# Worked Trials in Nanobody Design Against a HicA Family Toxin

The target is a type II toxin-antitoxin system HicA family toxin from Cyanophyceae, and the binder is a nanobody. Residues are numbered sequentially along each chain as shown.

Target sequence: MAIELNSNQQKIYDAIWDEPITRKLKFSKVDGLLSSICENRISRKGSPNVAFAHHGESWGMHRPHPDKGLKTPYIQQIRLFLIDSGLKEEIEADD

Starting binder sequence: QVQLQESGGGLVQAGGSLRLSCAASGNNVGRIMLGWYRQAPGKEREFVAAISHRGDTAYADSVKGRFTISRDNAKNTVYLQMNSLKPEDTAVYYCASLNFQYWGQGTQVTVSS

Predicted starting complex, target first:
Amino acid sequence: MAIELNSNQQKIYDAIWDEPITRKLKFSKVDGLLSSICENRISRKGSPNVAFAHHGESWGMHRPHPDKGLKTPYIQQIRLFLIDSGLKEEIEADD
Amino acid sequence: QVQLQESGGGLVQAGGSLRLSCAASGNNVGRIMLGWYRQAPGKEREFVAAISHRGDTAYADSVKGRFTISRDNAKNTVYLQMNSLKPEDTAVYYCASLNFQYWGQGTQVTVSS
Repeated sequence: MAIELNSNQQKIYDAIWDEPITRKLKFSKVDGLLSSICENRISRKGSPNVAFAHHGESWGMHRPHPDKGLKTPYIQQIRLFLIDSGLKEEIEADD
Repeated sequence: QVQLQESGGGLVQAGGSLRLSCAASGNNVGRIMLGWYRQAPGKEREFVAAISHRGDTAYADSVKGRFTISRDNAKNTVYLQMNSLKPEDTAVYYCASLNFQYWGQGTQVTVSS
């Protein structure tokens, strides 16, 4: 199934794939994007952890305070999640 | 319903190598993204490396080029090959799912100078 991104979502998605990996993409932007396109967002009472699930795959991290640019390894992890969950294929589908 | 068991930790001199193993058991273990995290005394837990079920990898900058994560899906086991070890690598190493839902007990790695 194809996923349609609005223009703001598309900008965030494109930034995930910037080369070299950007250091300016904030967690809150990724949170908003993944919240809108993933099957589930998981957040537990009393925990800074946020996770996203789609098609049996999941990824998460500690919510940063203050909201900062994501470190490179987290952007790499998000890329793995987008590939393995099928989200990349669904977003980039022509259908 | 997924269990993670680390092994392979120990004491090693600086410049040496160790290989950690993380055996996964339970339902759907072959589709779980797994990673290694580490925590030194008095420090926050930090990401080390991750591998997808398809074999794609990610590494923390501090270990890139020295550590290699790999996966044997037939054995449901993830490995962390740690080369060129430094005293700064001393920590408890945890195997975990990347959503933090499943964690191993940890295995101690101590690098002496």

All structures and all effects of mutations below were computed from models of the interface; none was measured in an experiment.

## Trial 1

Problem. Take the starting design and introduce I32L + D56V + Q101L. Ile32 (CDR1) and Gln101 (CDR3) have no steady contact with the target. Asp56 (CDR2) packs against target Leu80, but its negative charge lies close to that of target Asp84. Is complex formation with the target favoured or disfavoured by these mutations?

Solution. Disfavoured, according to the prediction. The starting design remains the best design so far. The model gives no reliable placement for the variant, so its new contacts cannot be described. Removing the charge of Asp56 could have eased repulsion with Asp84, yet the set as a whole loses, and the trial cannot say which mutation is responsible.

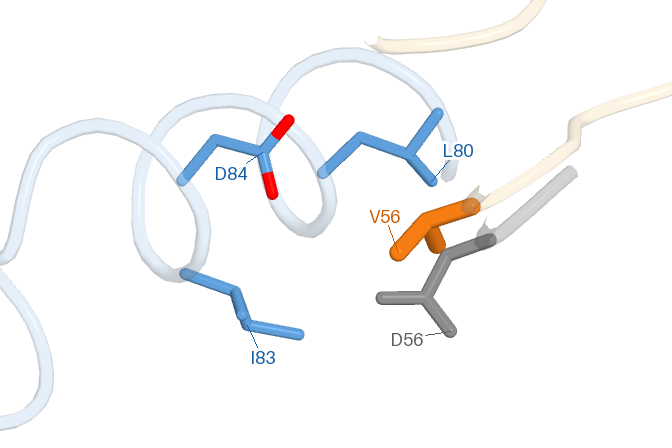
Close-up of D56V, with the old side chain gray, the new one orange, and target residues Leu80, Ile83 and Asp84 blue. Only one of the repeated predictions is pictured each time, with dashes for its possible hydrogen bonds; only those that persist from model to model count as bonds in the text.

## Trial 2

Problem. In the starting design, Arg31 (CDR1) forms a salt bridge with target Glu57. Does R31H make this binder a weaker binder of the target?

Solution. No, predicted binding is essentially unchanged, and the starting design is kept. His31 makes only slight contact with Glu57. The salt bridge therefore seems to contribute little here, perhaps because the charged partners interact well with water when apart.

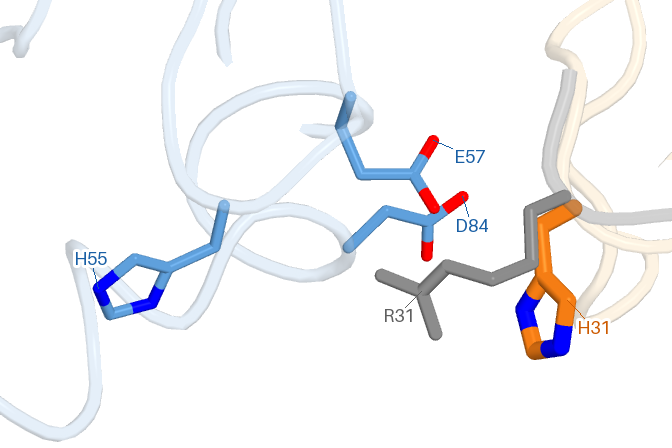
Close-up of R31H, with target residues His55, Glu57 and Asp84.

## Trial 3

Problem. Leu98 (CDR3) packs against target Trp59, while its backbone hydrogen-bonds to the backbone of target Gly60. Explain how L98I changes binding to the target.

Solution. It erodes predicted binding, so the starting design stays in place. No dependable pose emerges for Ile98. Isoleucine is as greasy as leucine and the same size, so the likelier problem is shape: its side chain branches closer to the backbone.

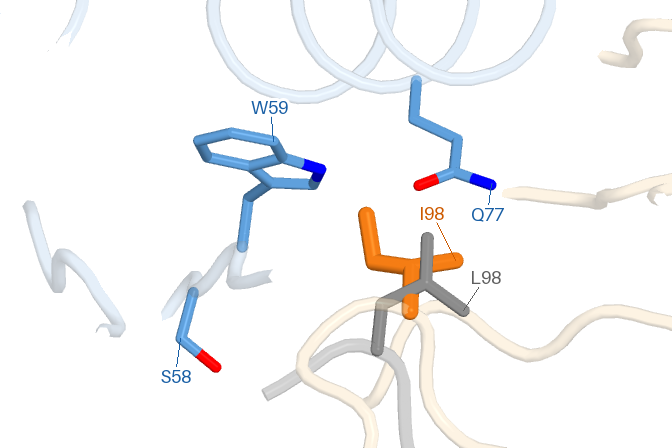
Close-up of L98I, with target residues Ser58, Trp59 and Gln77.

## Trial 4

Problem. Met33 (CDR1) reaches a hydrophobic patch on the target, packing against Trp59, Leu80 and Phe81. Is complex formation favoured or disfavoured by M33V?

Solution. Disfavoured, the model predicts. The starting design is still the best design so far. The variant's pose is too uncertain to list contacts. Valine is also hydrophobic but shorter, so it probably fills less of the space among these three residues.

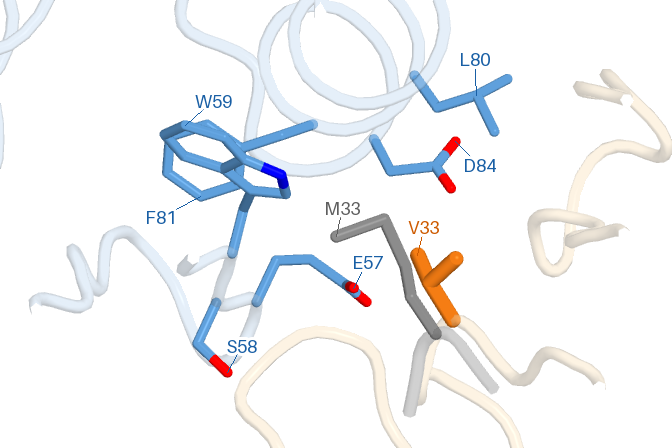
Close-up of M33V, with target residues Glu57, Ser58, Trp59, Leu80, Phe81 and Asp84.

## Trial 5

Problem. Arg54 (CDR2) of the starting design forms a salt bridge with target Asp84. R54Q keeps a polar side chain but removes the charge. Does it make this binder a weaker binder of the target?

Solution. No, binding is predicted to stay about the same, and the mutation is not carried forward. Gln54 only grazes Asp84. As modelled in this pose, the salt bridge appears to add little net benefit.

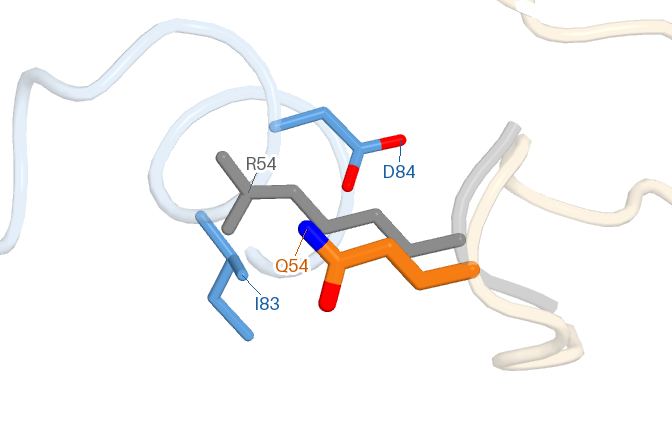
Close-up of R54Q, with target residues Ile83 and Asp84.

## Trial 6

Problem. Introduce S52P + A58P + F100M into the starting design. Ser52 (CDR2) hydrogen-bonds to target Asp84. Ala58 (CDR2) packs against target Gln76. Phe100 (CDR3) packs against target Asn49, Gly60, Met61 and His62. Explain how the set changes binding to the target.

Solution. It erodes binding, by prediction, and the starting design is retained. The variant has no trustworthy pose. Proline at 52 cannot offer the side-chain hydroxyl of serine, and two prolines may also stiffen CDR2 unfavourably, but the three effects cannot be separated.

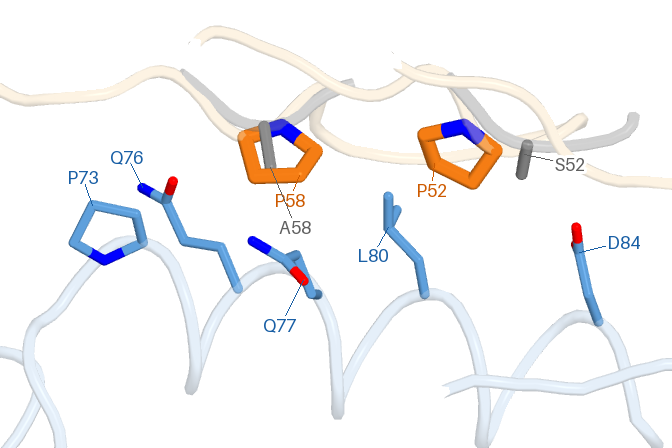
Close-up of S52P and A58P, with the variant laid onto the earlier design's pose and target residues Pro73, Gln76, Gln77, Leu80 and Asp84.

## Trial 7

Problem. Introduce I32S + S52T + Q101N into the starting design. Ile32 and Gln101 have no steady target contact; Ser52 hydrogen-bonds to target Asp84. Is complex formation favoured or disfavoured by these mutations?

Solution. Favoured, according to the prediction. This variant becomes the best design so far, and all three mutations are carried forward. Thr52 keeps the hydrogen bond to Asp84 and adds packing against Leu80 and Asp84. Ser32 lightly touches Ser58, and Asn101 lightly touches Asn49. The whole pose shifts: Tyr37 gains a hydrogen bond to Gln77, Met33 packs against Gln77 and Ala58 against Leu80, while Phe47 leaves Gln77 and His53 gives up its hydrogen bond and packing with Asp84. Threonine's extra methyl group plausibly helps, though the gain belongs to the set.

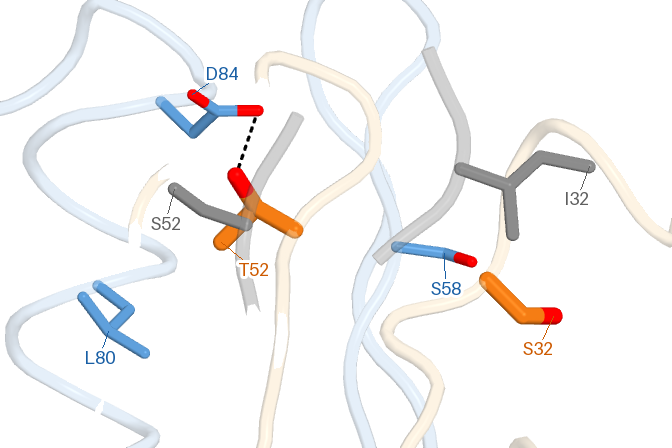
Close-up of S52T and I32S, with target residues Ser58, Leu80 and Asp84.

## Trial 8

Problem. In the new best design, Met33 packs against target Trp59, Gln77, Leu80 and Phe81. Does M33Q make this binder a weaker binder of the target?

Solution. Yes, much weaker, by prediction. The design from Trial 7 is kept. No settled pose is found. Glutamine is about as long as methionine, so polarity is the likely fault: its amide would sit among largely hydrophobic neighbours.

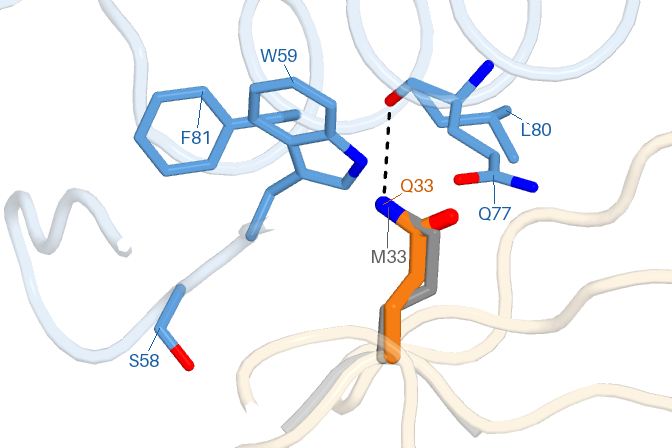
Close-up of M33Q, with target residues Ser58, Trp59, Gln77, Leu80 and Phe81.

## Trial 9

Problem. His53 (CDR2) now makes only slight contact with target Glu57 and Asp84. Explain how H53Y changes binding to the target.

Solution. It boosts predicted binding, and H53Y joins the best design so far. The backbone of Tyr53 hydrogen-bonds to Glu57, and neighbouring Arg54 gains both a backbone hydrogen bond to Glu57 and packing against it. Since these new hydrogen bonds come from the backbone, the tyrosine side chain may act mainly by favouring a better loop position.

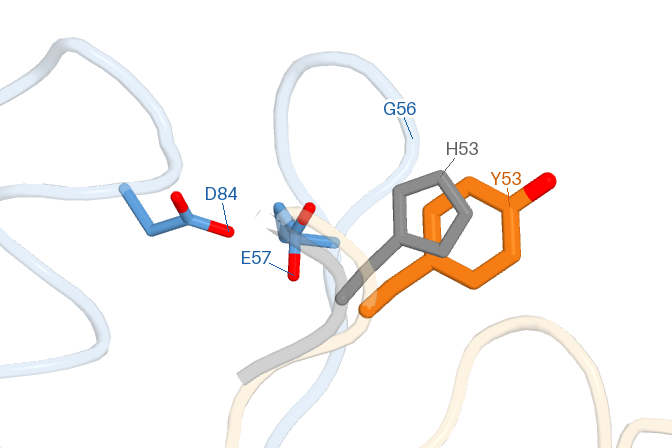
Close-up of H53Y, with target residues Gly56, Glu57 and Asp84.

## Trial 10

Problem. Introduce N28S + R31L + Y53F into the best design so far. Asn28 (CDR1) has no steady target contact, Arg31 lightly touches target Gly56, Glu57 and Ser58, and the backbone of Tyr53 hydrogen-bonds to Glu57. Is complex formation favoured or disfavoured by these mutations?

Solution. Disfavoured, as predicted by the model; the design from Trial 9 stands. Ser28 and Leu31 have no steady contact, and Phe53 only brushes Glu57. Val29 and Ser32 gain contacts, including hydrogen bonds to Ser58, but Met33 and Leu98 lose backbone hydrogen bonds to Ser58 and Gly60, and Asn99 no longer packs against Ser58. The lost contacts fit the result, without showing which mutation causes it.

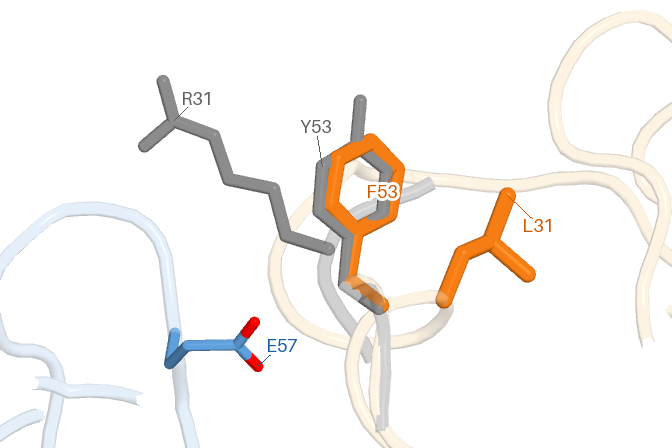
Close-up of R31L and Y53F, with the old binder laid onto the new pose and target residue Glu57.

## Trial 11

Problem. Asn99 (CDR3) hydrogen-bonds to target Ser58 and packs against Ser58 and Trp59. Does N99Y make this binder a weaker binder of the target?

Solution. Yes, far weaker in the prediction, so Asn99 is kept. Tyr99 packs against Ile42, Ala51 and Ser58, but the hydrogen bond to Ser58 and the packing against Trp59 disappear, and Met33 loses Leu80. The bulky ring probably cannot take the place of the compact, polar asparagine.

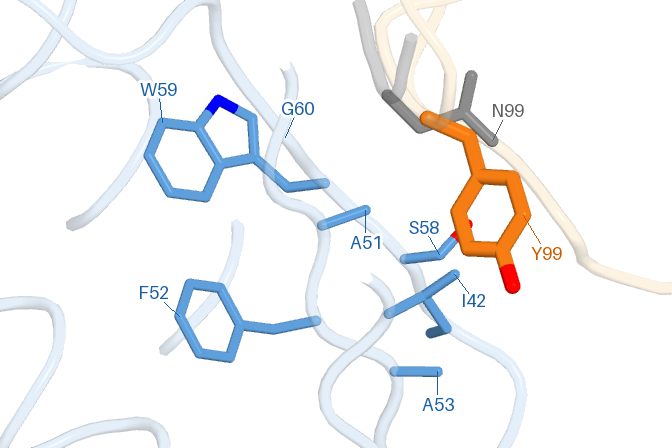
Close-up of N99Y, with target residues Ile42, Ala51, Phe52, Ala53, Ser58, Trp59 and Gly60.

## Trial 12

Problem. Introduce Y53S + L98K + Y102F into the best design so far. Tyr53 hydrogen-bonds to target Glu57 through its backbone, Leu98 pairs with the backbone of Gly60 through its own, and Tyr102 (CDR3) barely reaches target Arg44. Explain how the set changes binding to the target.

Solution. It severely erodes predicted binding, and the best design so far is unchanged. The variant's pose is unreliable. Replacing greasy Leu98 with a charged lysine is a plausible contributor, but the other two mutations may share the blame.

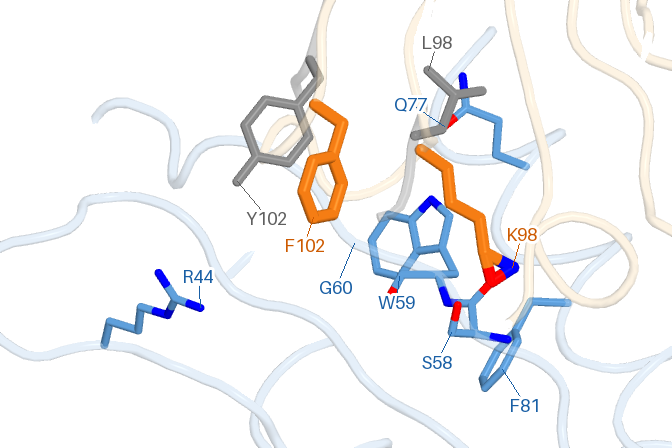
Close-up of L98K and Y102F, with target residues Arg44, Ser58, Trp59, Gly60, Gln77 and Phe81.

## Trial 13

Problem. Introduce T52K + D56Y + L98E into the best design so far. Thr52 hydrogen-bonds to target Asp84 and packs against Leu80 and Asp84. Asp56 packs against Asp84 despite the like charge. Leu98 holds its backbone pairing with Gly60. Is complex formation favoured or disfavoured by these mutations?

Solution. Strongly disfavoured, by prediction; the design from Trial 9 is retained. Again there is no dependable pose. Lysine's positive charge might have been expected to suit Asp84, but any such benefit does not rescue the set, whose separate effects remain unknown.

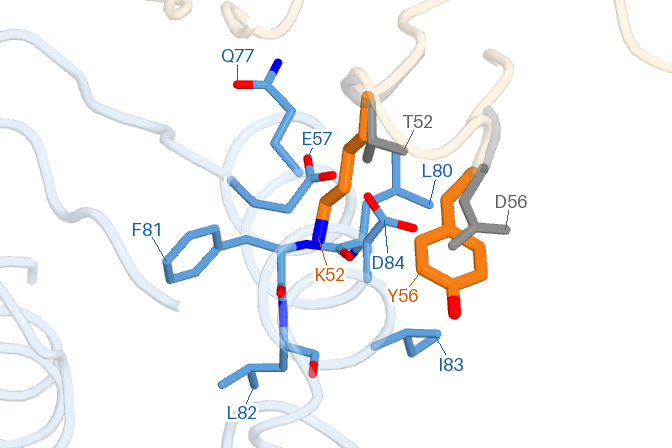
Close-up of T52K and D56Y, with the variant laid onto the earlier design's pose and target residues Glu57, Gln77, Leu80, Phe81, Leu82, Ile83 and Asp84.

## Trial 14

Problem. Arg31 lightly touches target Gly56, Glu57 and Ser58. Does R31S make this binder a weaker binder of the target?

Solution. No, predicted binding is about the same, and Arg31 stays. The backbone of Ser31 gains hydrogen bonds to Ser58, while Met33 loses its packing against Leu80. These changes may offset each other.

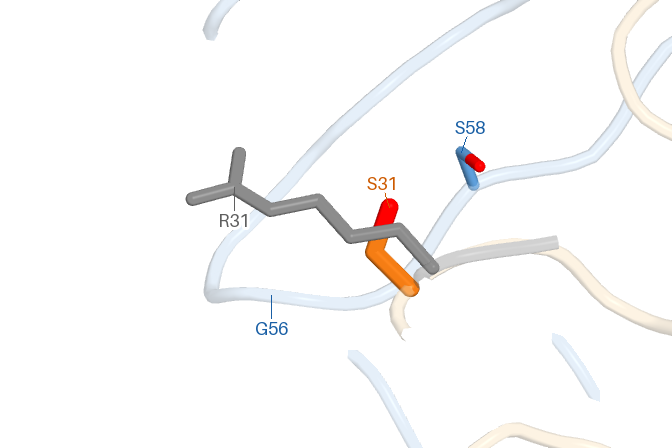
Close-up of R31S, with target residues Gly56 and Ser58.

## Trial 15

Problem. Thr52 hydrogen-bonds to target Asp84 and packs against Leu80 and Asp84. Explain how T52D changes binding to the target.

Solution. It greatly erodes binding in the prediction, so Thr52 is kept. Asp52 has no well-defined pose. The likely reason is repulsion: a second negative charge would face Asp84.

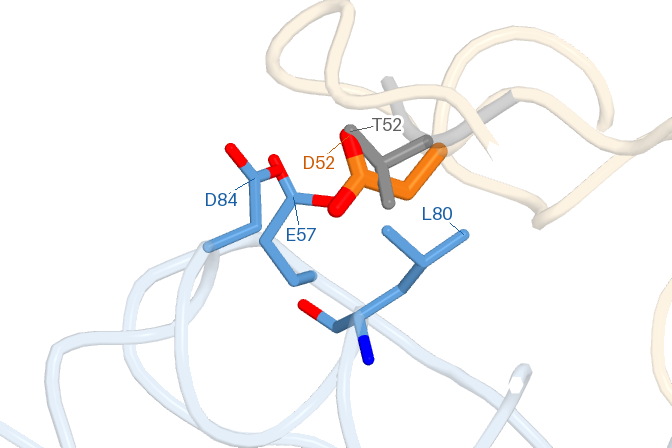
Close-up of T52D, with the variant laid onto the earlier design's pose and target residues Glu57, Leu80 and Asp84.

## Trial 16

Problem. In the best design so far, Phe100 packs against target Ile42 and Ala51, and its backbone hydrogen-bonds to Asn49. Is complex formation favoured or disfavoured by F100N?

Solution. Strongly favoured, the model predicts, and F100N is carried forward. Asn100 itself only skims Asn49, while the backbone of Asn99 gains a hydrogen bond to Asn49 and Met33 loses its packing against Leu80. These contacts do not explain so large a gain.

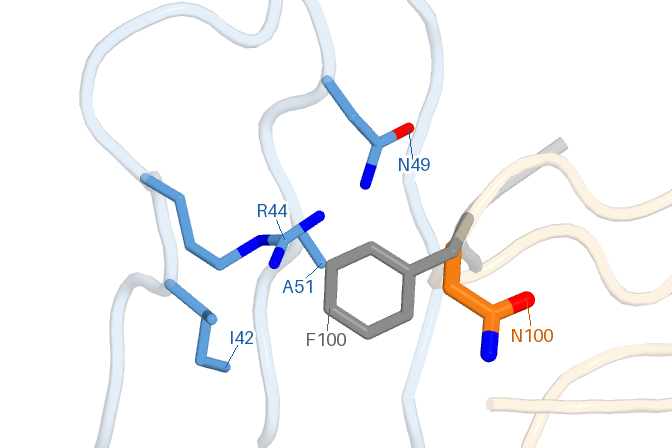
Close-up of F100N, with target residues Ile42, Arg44, Asn49 and Ala51.

## Trial 17

Problem. Introduce R31H + L34M + D56N into the best design so far. Arg31 now packs against target Gly56 and pairs with Ser58 through its backbone. Leu34 (CDR1) has no steady target contact. Asp56 packs against Asp84, with like charges close together. Do these mutations make this binder a weaker binder of the target?

Solution. No, a stronger one, by prediction; all three enter the best design so far. His31 keeps the earlier contacts and adds a side-chain hydrogen bond to the backbone of Gly56. Met34 still has no steady contact. Asn56 packs against Leu80 and Asp84, and its backbone hydrogen-bonds to Asp84. Losing the like charge at 56 probably helps, but the three contributions are not separated.

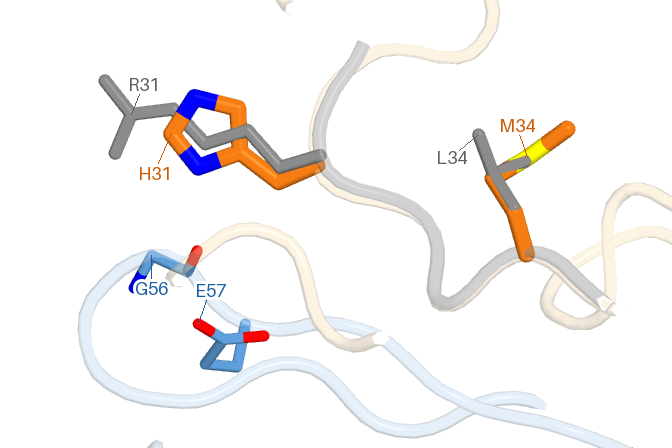
Close-up of R31H and L34M, with target residues Gly56 and Glu57.

## What this target wants from a binder

The overall best design is the one from Trial 17, predicted to bind far more strongly than the starting design.

Final binder sequence: QVQLQESGGGLVQAGGSLRLSCAASGNNVGHSMMGWYRQAPGKEREFVAAITYRGNTAYADSVKGRFTISRDNAKNTVYLQMNSLKPEDTAVYYCASLNNNYWGQGTQVTVSS

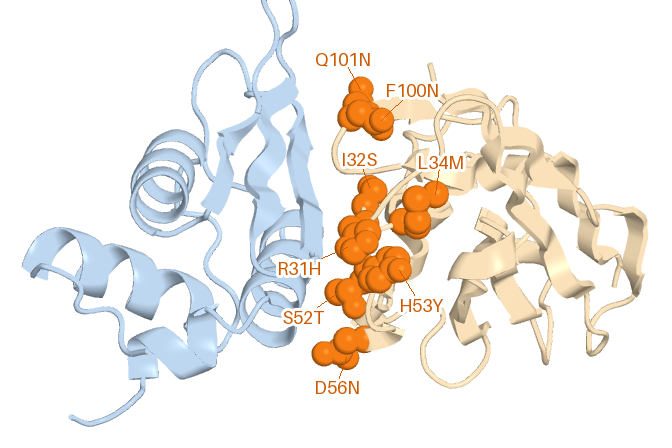
The whole final complex, with the target pale blue, the binder pale orange, and the side chains that differ from the start shown as orange spheres.

The predictions favor a long, flexible, hydrophobic side chain at binder position 33, set among target Trp59, Gln77, Leu80 and Phe81. Shortening Met33 to valine costs binding, and the polar glutamine costs far more. Position 98 favors leucine: isoleucine alone is worse, and sets containing lysine or glutamate there fare badly.

Near target Asp84, the predictions favor small or medium uncharged polar residues. Thr52 combines a hydrogen bond with packing, whereas aspartate there is strongly disfavoured. Asn56 avoids the like charge of Asp56, though it was tested only alongside other mutations, and valine or tyrosine at 56 appeared only in losing sets.

Along target Asn49 and Gly56 to Gly60, much of the binding surface is met by hydrogen bonds, many from the binder's backbone. Compact Asn99 suits Ser58, and bulky tyrosine does not. Asn100 is strongly preferred to phenylalanine, for reasons the contacts leave open. Tyr53 improves on histidine, while position 31 tolerates arginine, histidine or serine.

What to avoid, then, is added negative charge facing Asp84, polarity in the Met33 pocket, and bulk at position 99. A salt bridge is no guarantee of gain either: in the starting design, removing the one from Arg31 or Arg54 changed little in the predictions.